The target is an HPt domain-containing protein from the Acinetobacter calcoaceticus/baumannii complex.

Target sequence: MYKDFIINQIESSIKNMEDALSLDSKFNQQRQLNETMHYAKGLVTGLGLANVIDLNEYKMYIEDISDQHSALLEKIASNVLGKV

Starting nanobody, numbered sequentially along the chain: EVQLVESGGGLVQPGGSLRLSCAASGFTFSDYAMSWVRQAPGKGLEWVSYITRFTGFTNYADSVKGRFTISRDNSKNTLYLQMNSLRAEDTASYYCARAVGGITGLDVWGQGTLVTVSS

Folding the sequences together gives this model.
Amino acid sequence: MYKDFIINQIESSIKNMEDALSLDSKFNQQRQLNETMHYAKGLVTGLGLANVIDLNEYKMYIEDISDQHSALLEKIASNVLGKV
Amino acid sequence: EVQLVESGGGLVQPGGSLRLSCAASGFTFSDYAMSWVRQAPGKGLEWVSYITRFTGFTNYADSVKGRFTISRDNSKNTLYLQMNSLRAEDTASYYCARAVGGITGLDVWGQGTLVTVSS
Repeated sequence: MYKDFIINQIESSIKNMEDALSLDSKFNQQRQLNETMHYAKGLVTGLGLANVIDLNEYKMYIEDISDQHSALLEKIASNVLGKV
Repeated sequence: EVQLVESGGGLVQPGGSLRLSCAASGFTFSDYAMSWVRQAPGKGLEWVSYITRFTGFTNYADSVKGRFTISRDNSKNTLYLQMNSLRAEDTASYYCARAVGGITGLDVWGQGTLVTVSS
């Protein structure tokens, strides 16, 4: 239950961010996306402060959360693609 | 010289499968999120899929969700797109692209690889 369980909890919290896309309006989608992002960052930060994950793991997860947030936010805004 | 080179495209029957590869060079691949984008003949660009840089969280356009799987191997500097249950409307040139700063820019693109789904 130790490291594998913790990793699964972190990864589930990040994956849950995409559930925002199932909501019925851009406003609700953005709100839910932000809430789930803050939850995931809070979880990772708490685990880092408790030394359950190290600084490198902390940075890795924070950056992935930011990447996923940016991608999902752009999908919600319908600005995903227009140019290259 | 930052480069992305796609491969694996070709002609396939409806219901078939293809696996696309994108070889990255000239930059630290593991520092970047990556996307697949496609362009059907005579049409605009359509974003297909996105993968985060480290642990590989993914998201997909609704039109491909459940059929396509994006993955990466940072140790090989390679991005992949597994395409299953292909349909005629998947016919397009497929490009891999590097995502930079924020979420709005794809700054390096490959040359594309053509996928034709036809009976």

Every structure and effect described here comes from computational prediction rather than measurement.

## Design 1: F57A

Computed against the starting design, F57A is negative for binding. In CDR2, the F57 ring lies against the target's E11 and I14. The variant cannot be placed reliably, but a methyl group is probably too small to cover that surface. The starting design remains the parent.

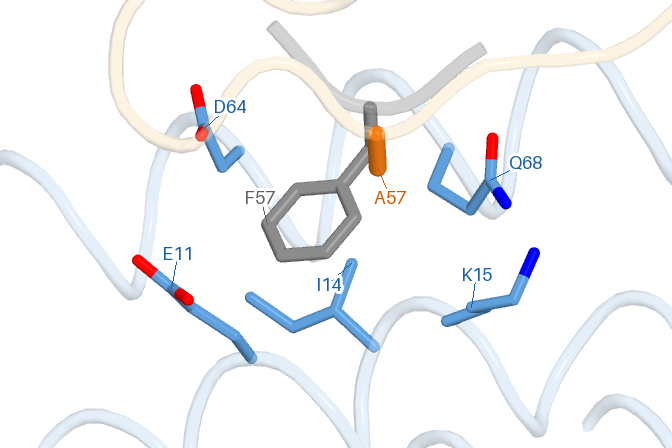
F57A near target E11, I14 and K15, with the old side chain gray, the new one orange and target residues blue. Dashes in these pictures mark polar contacts in a single prediction; only those that persist from model to model count as bonds in the text.

## Design 2: F54V

Here is what F54V is predicted to do: it lowers affinity. F54, also in CDR2, rests against target M60, E63 and D64, and its backbone hydrogen-bonds to D64. Valine's contacts are uncertain, though it likely lacks the ring's reach. The swap is dropped.

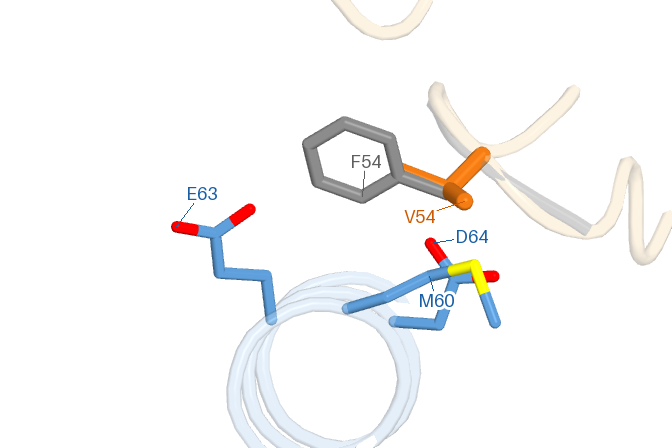
F54V beside target M60, E63 and D64.

## Design 3: T52G/T104G

Predicted affinity following T52G/T104G turns out lower. T52 in CDR2 hydrogen-bonds to target D64 and touches D67 and Q68, while T104 in CDR3 meets target E74 through a backbone hydrogen bond and close contact. Glycines remove both side chains and may loosen the loops. No dependable structure emerges, neither swap can be blamed individually, and the parent stays.

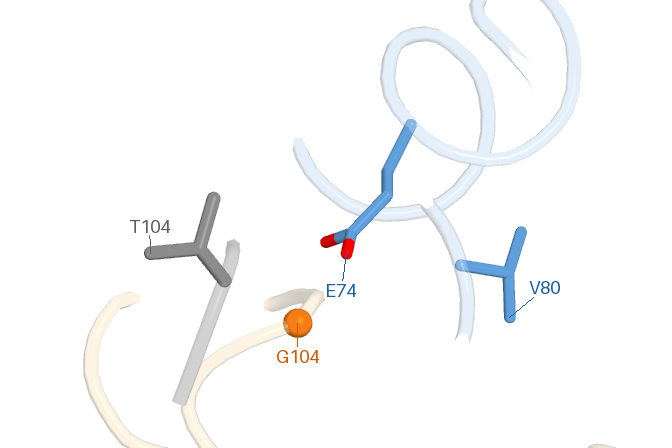
T104G near target E74 and V80, with the variant laid onto the parent's pose.

## Design 4: T104I

In silico, T104I should lower affinity for the target. Isoleucine keeps threonine's branching but puts a purely nonpolar group beside the target's charged E74, possibly a poor match. The binding geometry is unresolved, and T104 is retained.

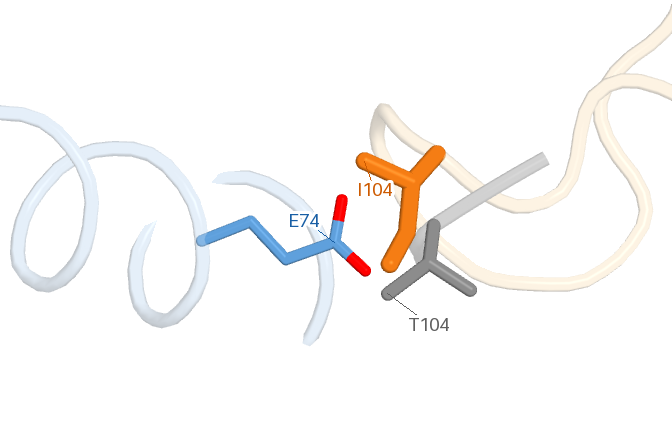
T104I beside target E74.

## Design 5: T55H

The T55H form is predicted to grip the target much more tightly. In CDR2, T55 touches target M60 and Y61 and hydrogen-bonds to D64 through both backbone and side chain. Histidine preserves all this and also presses against D64, as does the binder's F57 now. A ring probably fills this stretch of helix surface better than a short side chain. This design becomes the parent.

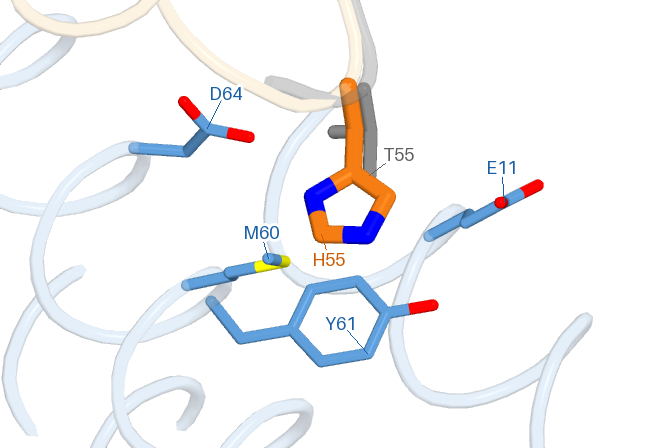
T55H among target M60, Y61 and D64.

## Design 6: G56A/F57Y

Computed against the new parent, G56A/F57Y is strongly negative for binding. G56 in CDR2 only grazes target D64, while F57 now covers E11, I14, K15 and D64. An added methyl could strain the turn, or an added hydroxyl could crowd the ring's site. With no trustworthy pose and two swaps at once, the cause stays open. Both are discarded.

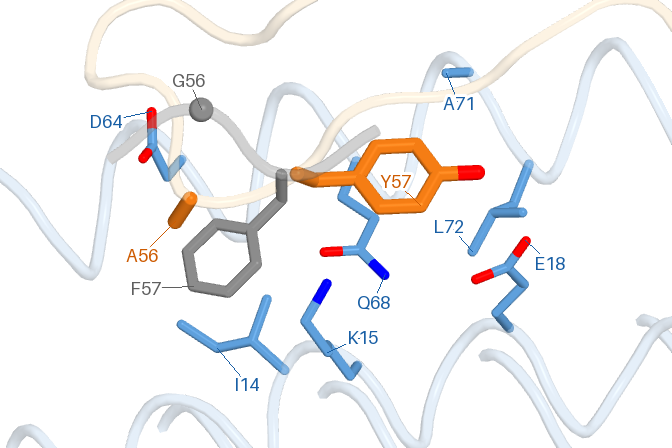
G56A/F57Y near target I14, K15, E18 and D64.

## Design 7: G102I

Here is the modelled effect of G102I: it lowers affinity sharply. G102 in CDR3 just brushes target S70, A71 and E74. Such light contact need not mean spare room, and a bulky, branched residue may clash or distort the loop. The variant's placement is uncertain, and glycine stays.

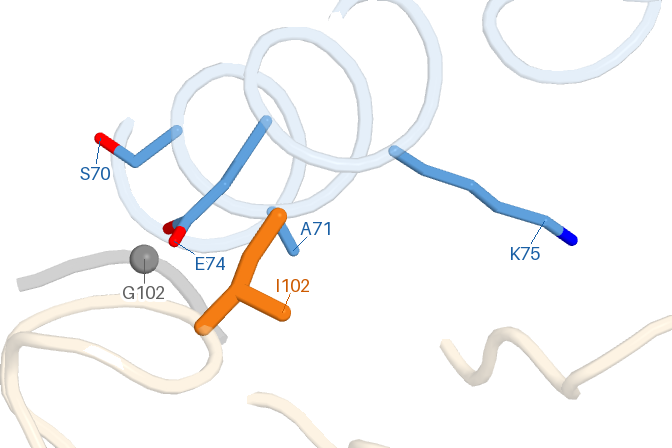
G102I near target S70, A71 and E74, with the variant laid onto the parent's pose.

## Design 8: F54V

Predicted affinity following F54V, now alongside H55, turns out far lower. The swap again removes the ring lying over target M60, E63 and D64, and again yields no reliable complex. Histidine next door evidently cannot compensate, so the parent is unchanged.

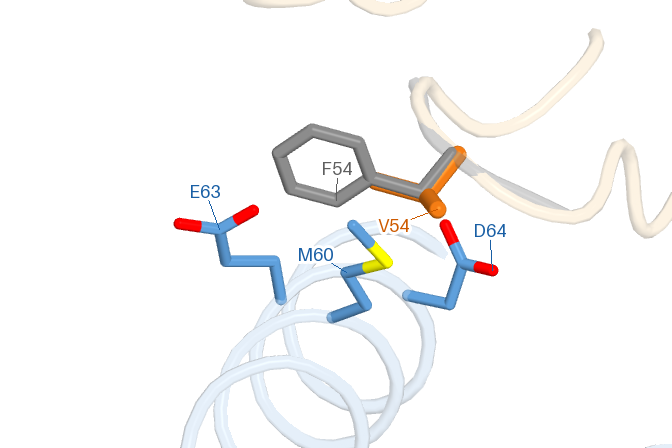
F54V in the H55 background, beside target M60, E63 and D64.

## Design 9: F54L/F57W

In silico, F54L/F57W should greatly lower affinity. Leucine replaces a flat ring over target M60 with a branched chain, and tryptophan enlarges the ring against target I14 and K15. Both remain hydrophobic, so shape may be what matters, but the new contacts are unknown and the two effects cannot be separated. Both phenylalanines stay.

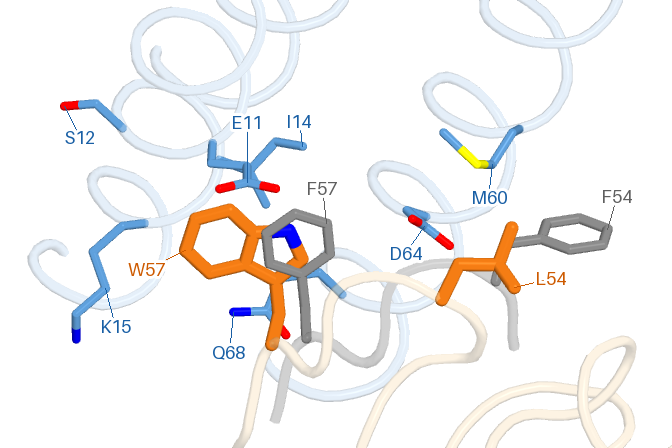
F54L/F57W near target E11, I14, K15, M60 and D64.

## Design 10: R53G

The R53G form is expected to grip the target far less tightly. R53 in CDR2 makes salt bridges with target E63 and D67, and its backbone hydrogen-bonds to D64 and D67. The variant has no credible pose, plausibly because glycine leaves this acidic patch without its positive partner. R53 is kept.

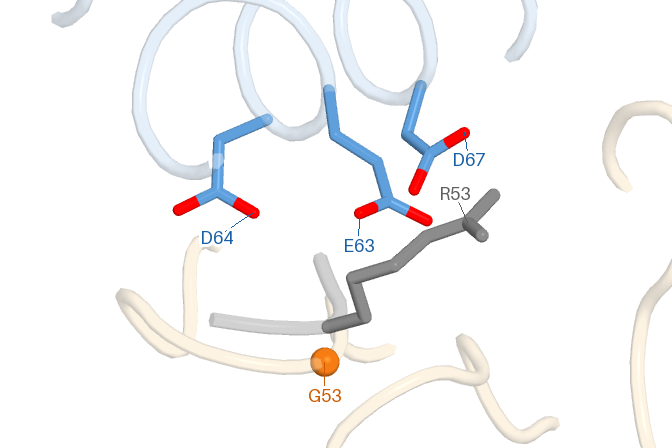
R53G facing target E63, D64 and D67.

## Design 11: T52R

Computed against the parent, T52R is strongly negative for binding. Another positive charge might seem suited to the target's acids, but T52 sits close against D64, D67 and Q68, hydrogen-bonding to D64. Arginine is probably too long for that space, although its position cannot be established. The swap is set aside.

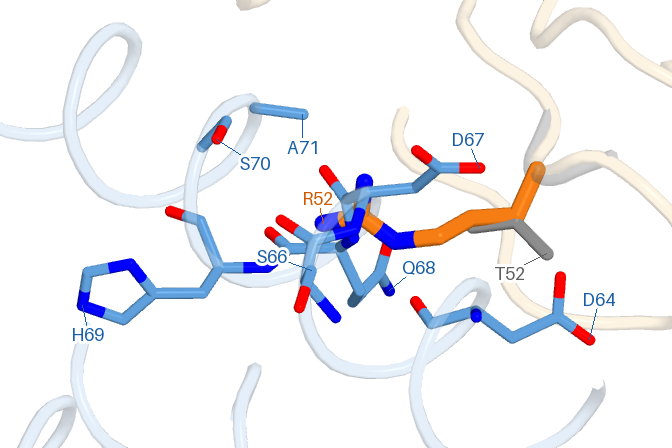
T52R near target D64, D67 and Q68, with the variant laid onto the parent's pose.

## Design 12: T104I

Here is what T104I is predicted to do in the H55 background: it lowers affinity. In this parent, T104 hydrogen-bonds to target E74 through its hydroxyl as well as its backbone. Isoleucine maintains the backbone bond and still touches E74, but loses the hydroxyl bond with nothing in return, which may explain the decline. The parent stands.

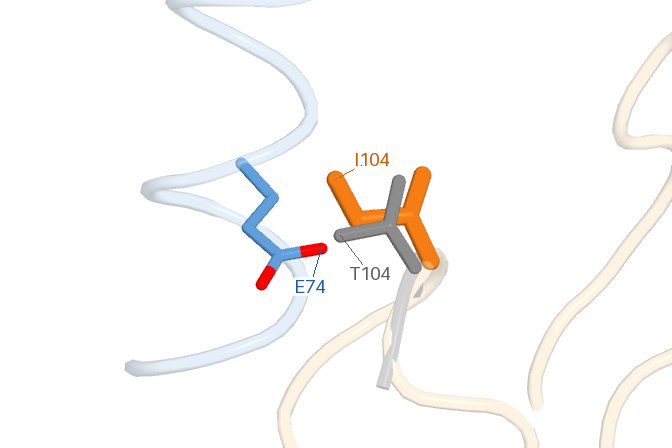
T104I in the H55 background, beside target E74.

## Design 13: T104Y

Predicted affinity following T104Y turns out essentially unchanged. Tyrosine also gives up the side-chain bond to target E74 and keeps the backbone one. However, it reaches target S78, K83 and V84, hydrogen-bonding to S78 and the K83 backbone. These gains may merely offset the loss, so a wider footprint is not automatically better. The swap is not adopted.

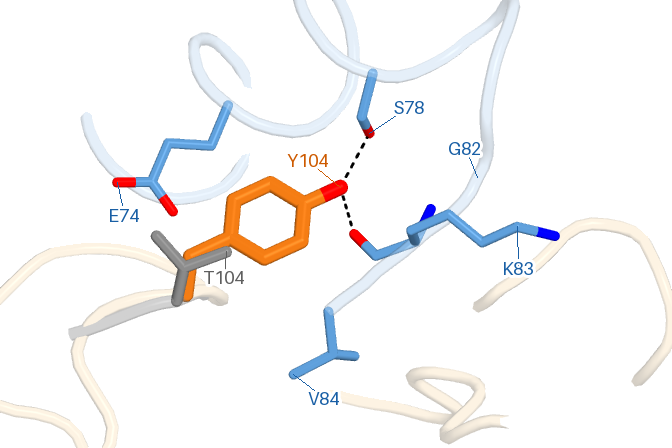
T104Y near target E74, S78, K83 and V84.

## Design 14: F54G

In silico, F54G should lower affinity. The backbone bond to target D64 survives, but the ring's contacts with M60, E63 and D64 vanish. Binder R53 trades its E63 salt bridge for simple contact and loses its backbone bond to D64, while H55 lies less closely against D64. The ring thus seems to support its neighbours too, and it stays. The contacts do not explain why glycine costs less than valine in this parent.

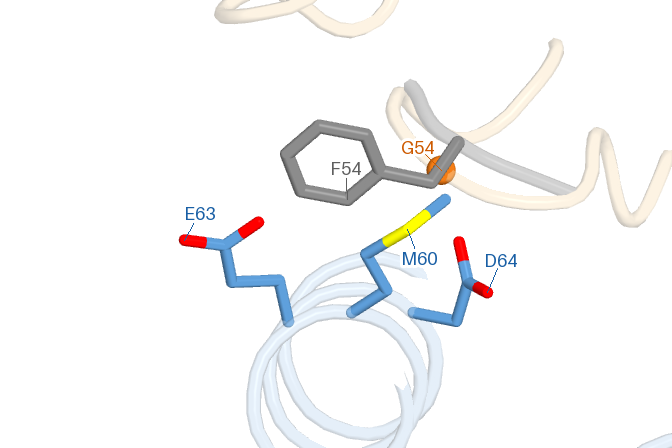
F54G beside target M60, E63 and D64.

## Design 15: I103S

The I103S form is predicted to grip the target less tightly. I103 in CDR3 leans on target A71 and E74, with a backbone hydrogen bond to E74, whereas serine only skims E74. Farther away, binder R53 loses its backbone bond to D67 and H55 eases off D64. Hydrophobic bulk here may help seat the whole binder, and the swap is dropped.

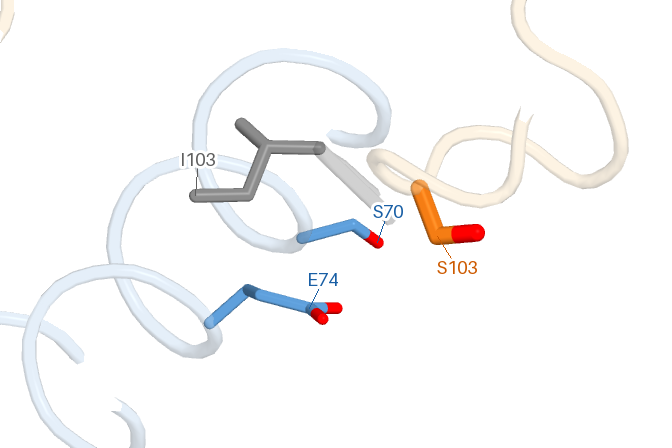
I103S near target S70 and E74, with the old binder laid onto the new pose.

## Design 16: I103F/T104K

Computed against the parent, I103F/T104K is strongly positive for binding. Both new residues still touch target E74 and hydrogen-bond to it through their backbones, and A33 in the binder's CDR1 now meets target D67. Yet the contact between position 103 and target A71 disappears, as does threonine's hydroxyl bond.

These contacts do not readily explain so large a gain. Phenylalanine offers a broad nonpolar face, and lysine may complement the charge of E74, although no salt bridge appears. Neither swap is tested alone, so the credit belongs to the pair, which joins H55 in the new parent.

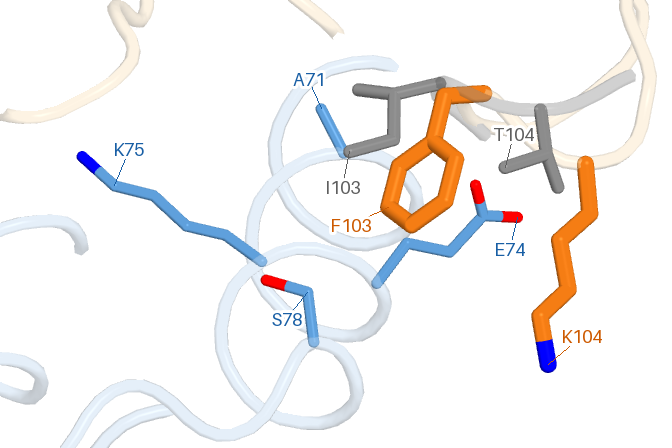
I103F/T104K near target A71, E74, K75 and S78.

## Design 17: H55Y

Here is the computed effect of H55Y: it raises affinity. Tyrosine keeps histidine's contacts with target M60, Y61 and D64 and the backbone bond to D64, but forfeits the side-chain hydrogen bond. The progression from threonine to histidine to tyrosine suggests that covering this surface with a ring matters more than that bond. This design becomes the parent.

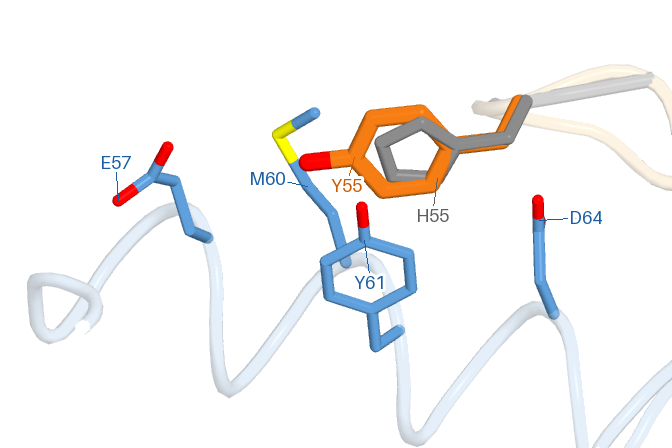
H55Y near target E57, M60, Y61 and D64.

## Design 18: A33E

Predicted affinity following A33E turns out far lower. The small A33 side chain sits against target D67. Glutamate would bring both bulk and negative charge to that acid, so crowding and repulsion are likely, though no dependable structure confirms either. Alanine is retained.

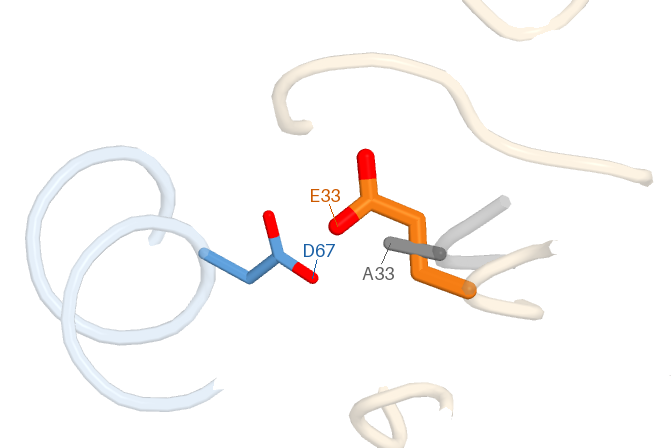
A33E beside target D67.

## What the predictions favor

The best design overall is design 17, which carries T55Y/I103F/T104K. It has a confidently modelled interface and is predicted to bind far better than the starting nanobody.

Its sequence: EVQLVESGGGLVQPGGSLRLSCAASGFTFSDYAMSWVRQAPGKGLEWVSYITRFYGFTNYADSVKGRFTISRDNSKNTLYLQMNSLRAEDTASYYCARAVGGFKGLDVWGQGTLVTVSS

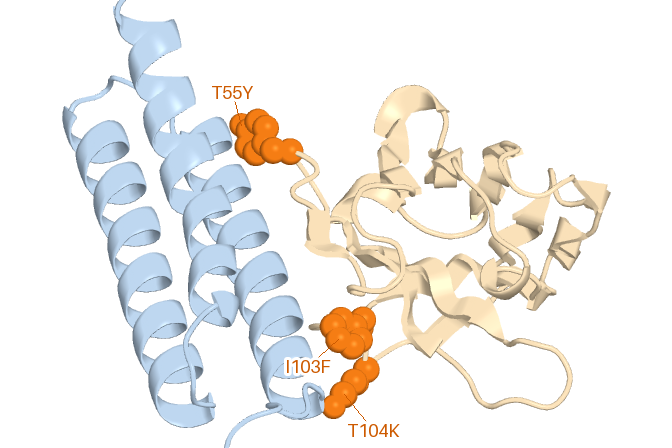
The whole final complex, with the target pale blue, the binder pale orange and side chains that differ from the start as orange spheres.

The predictions favor a CDR2 fitted closely to the acidic helix face around target D64. That means a small hydrogen-bonding threonine at binder position 52, arginine at 53 to bridge E63 and D67, and aromatic rings at 54, 55 and 57. F54 and Y55 cover the target's M60 region, while F57 reaches I14 and K15.

In CDR3, they favor a large hydrophobic residue at 103, with F103/K104 the best pair tried. Both backbones bond to target E74, and in the final model F103 also lies against A71 and K75. Untested supporting contacts include binder Y50 with target D67, N59 with Q68, and framework salt bridges from D62 to target K75 and K65 to target E18.

The predictions discourage shrinking the side chains at binder positions 53, 54, 57 or 103, adding bulk at 52 or 102, placing isoleucine at 104, and putting an acid at 33 opposite the target's D67.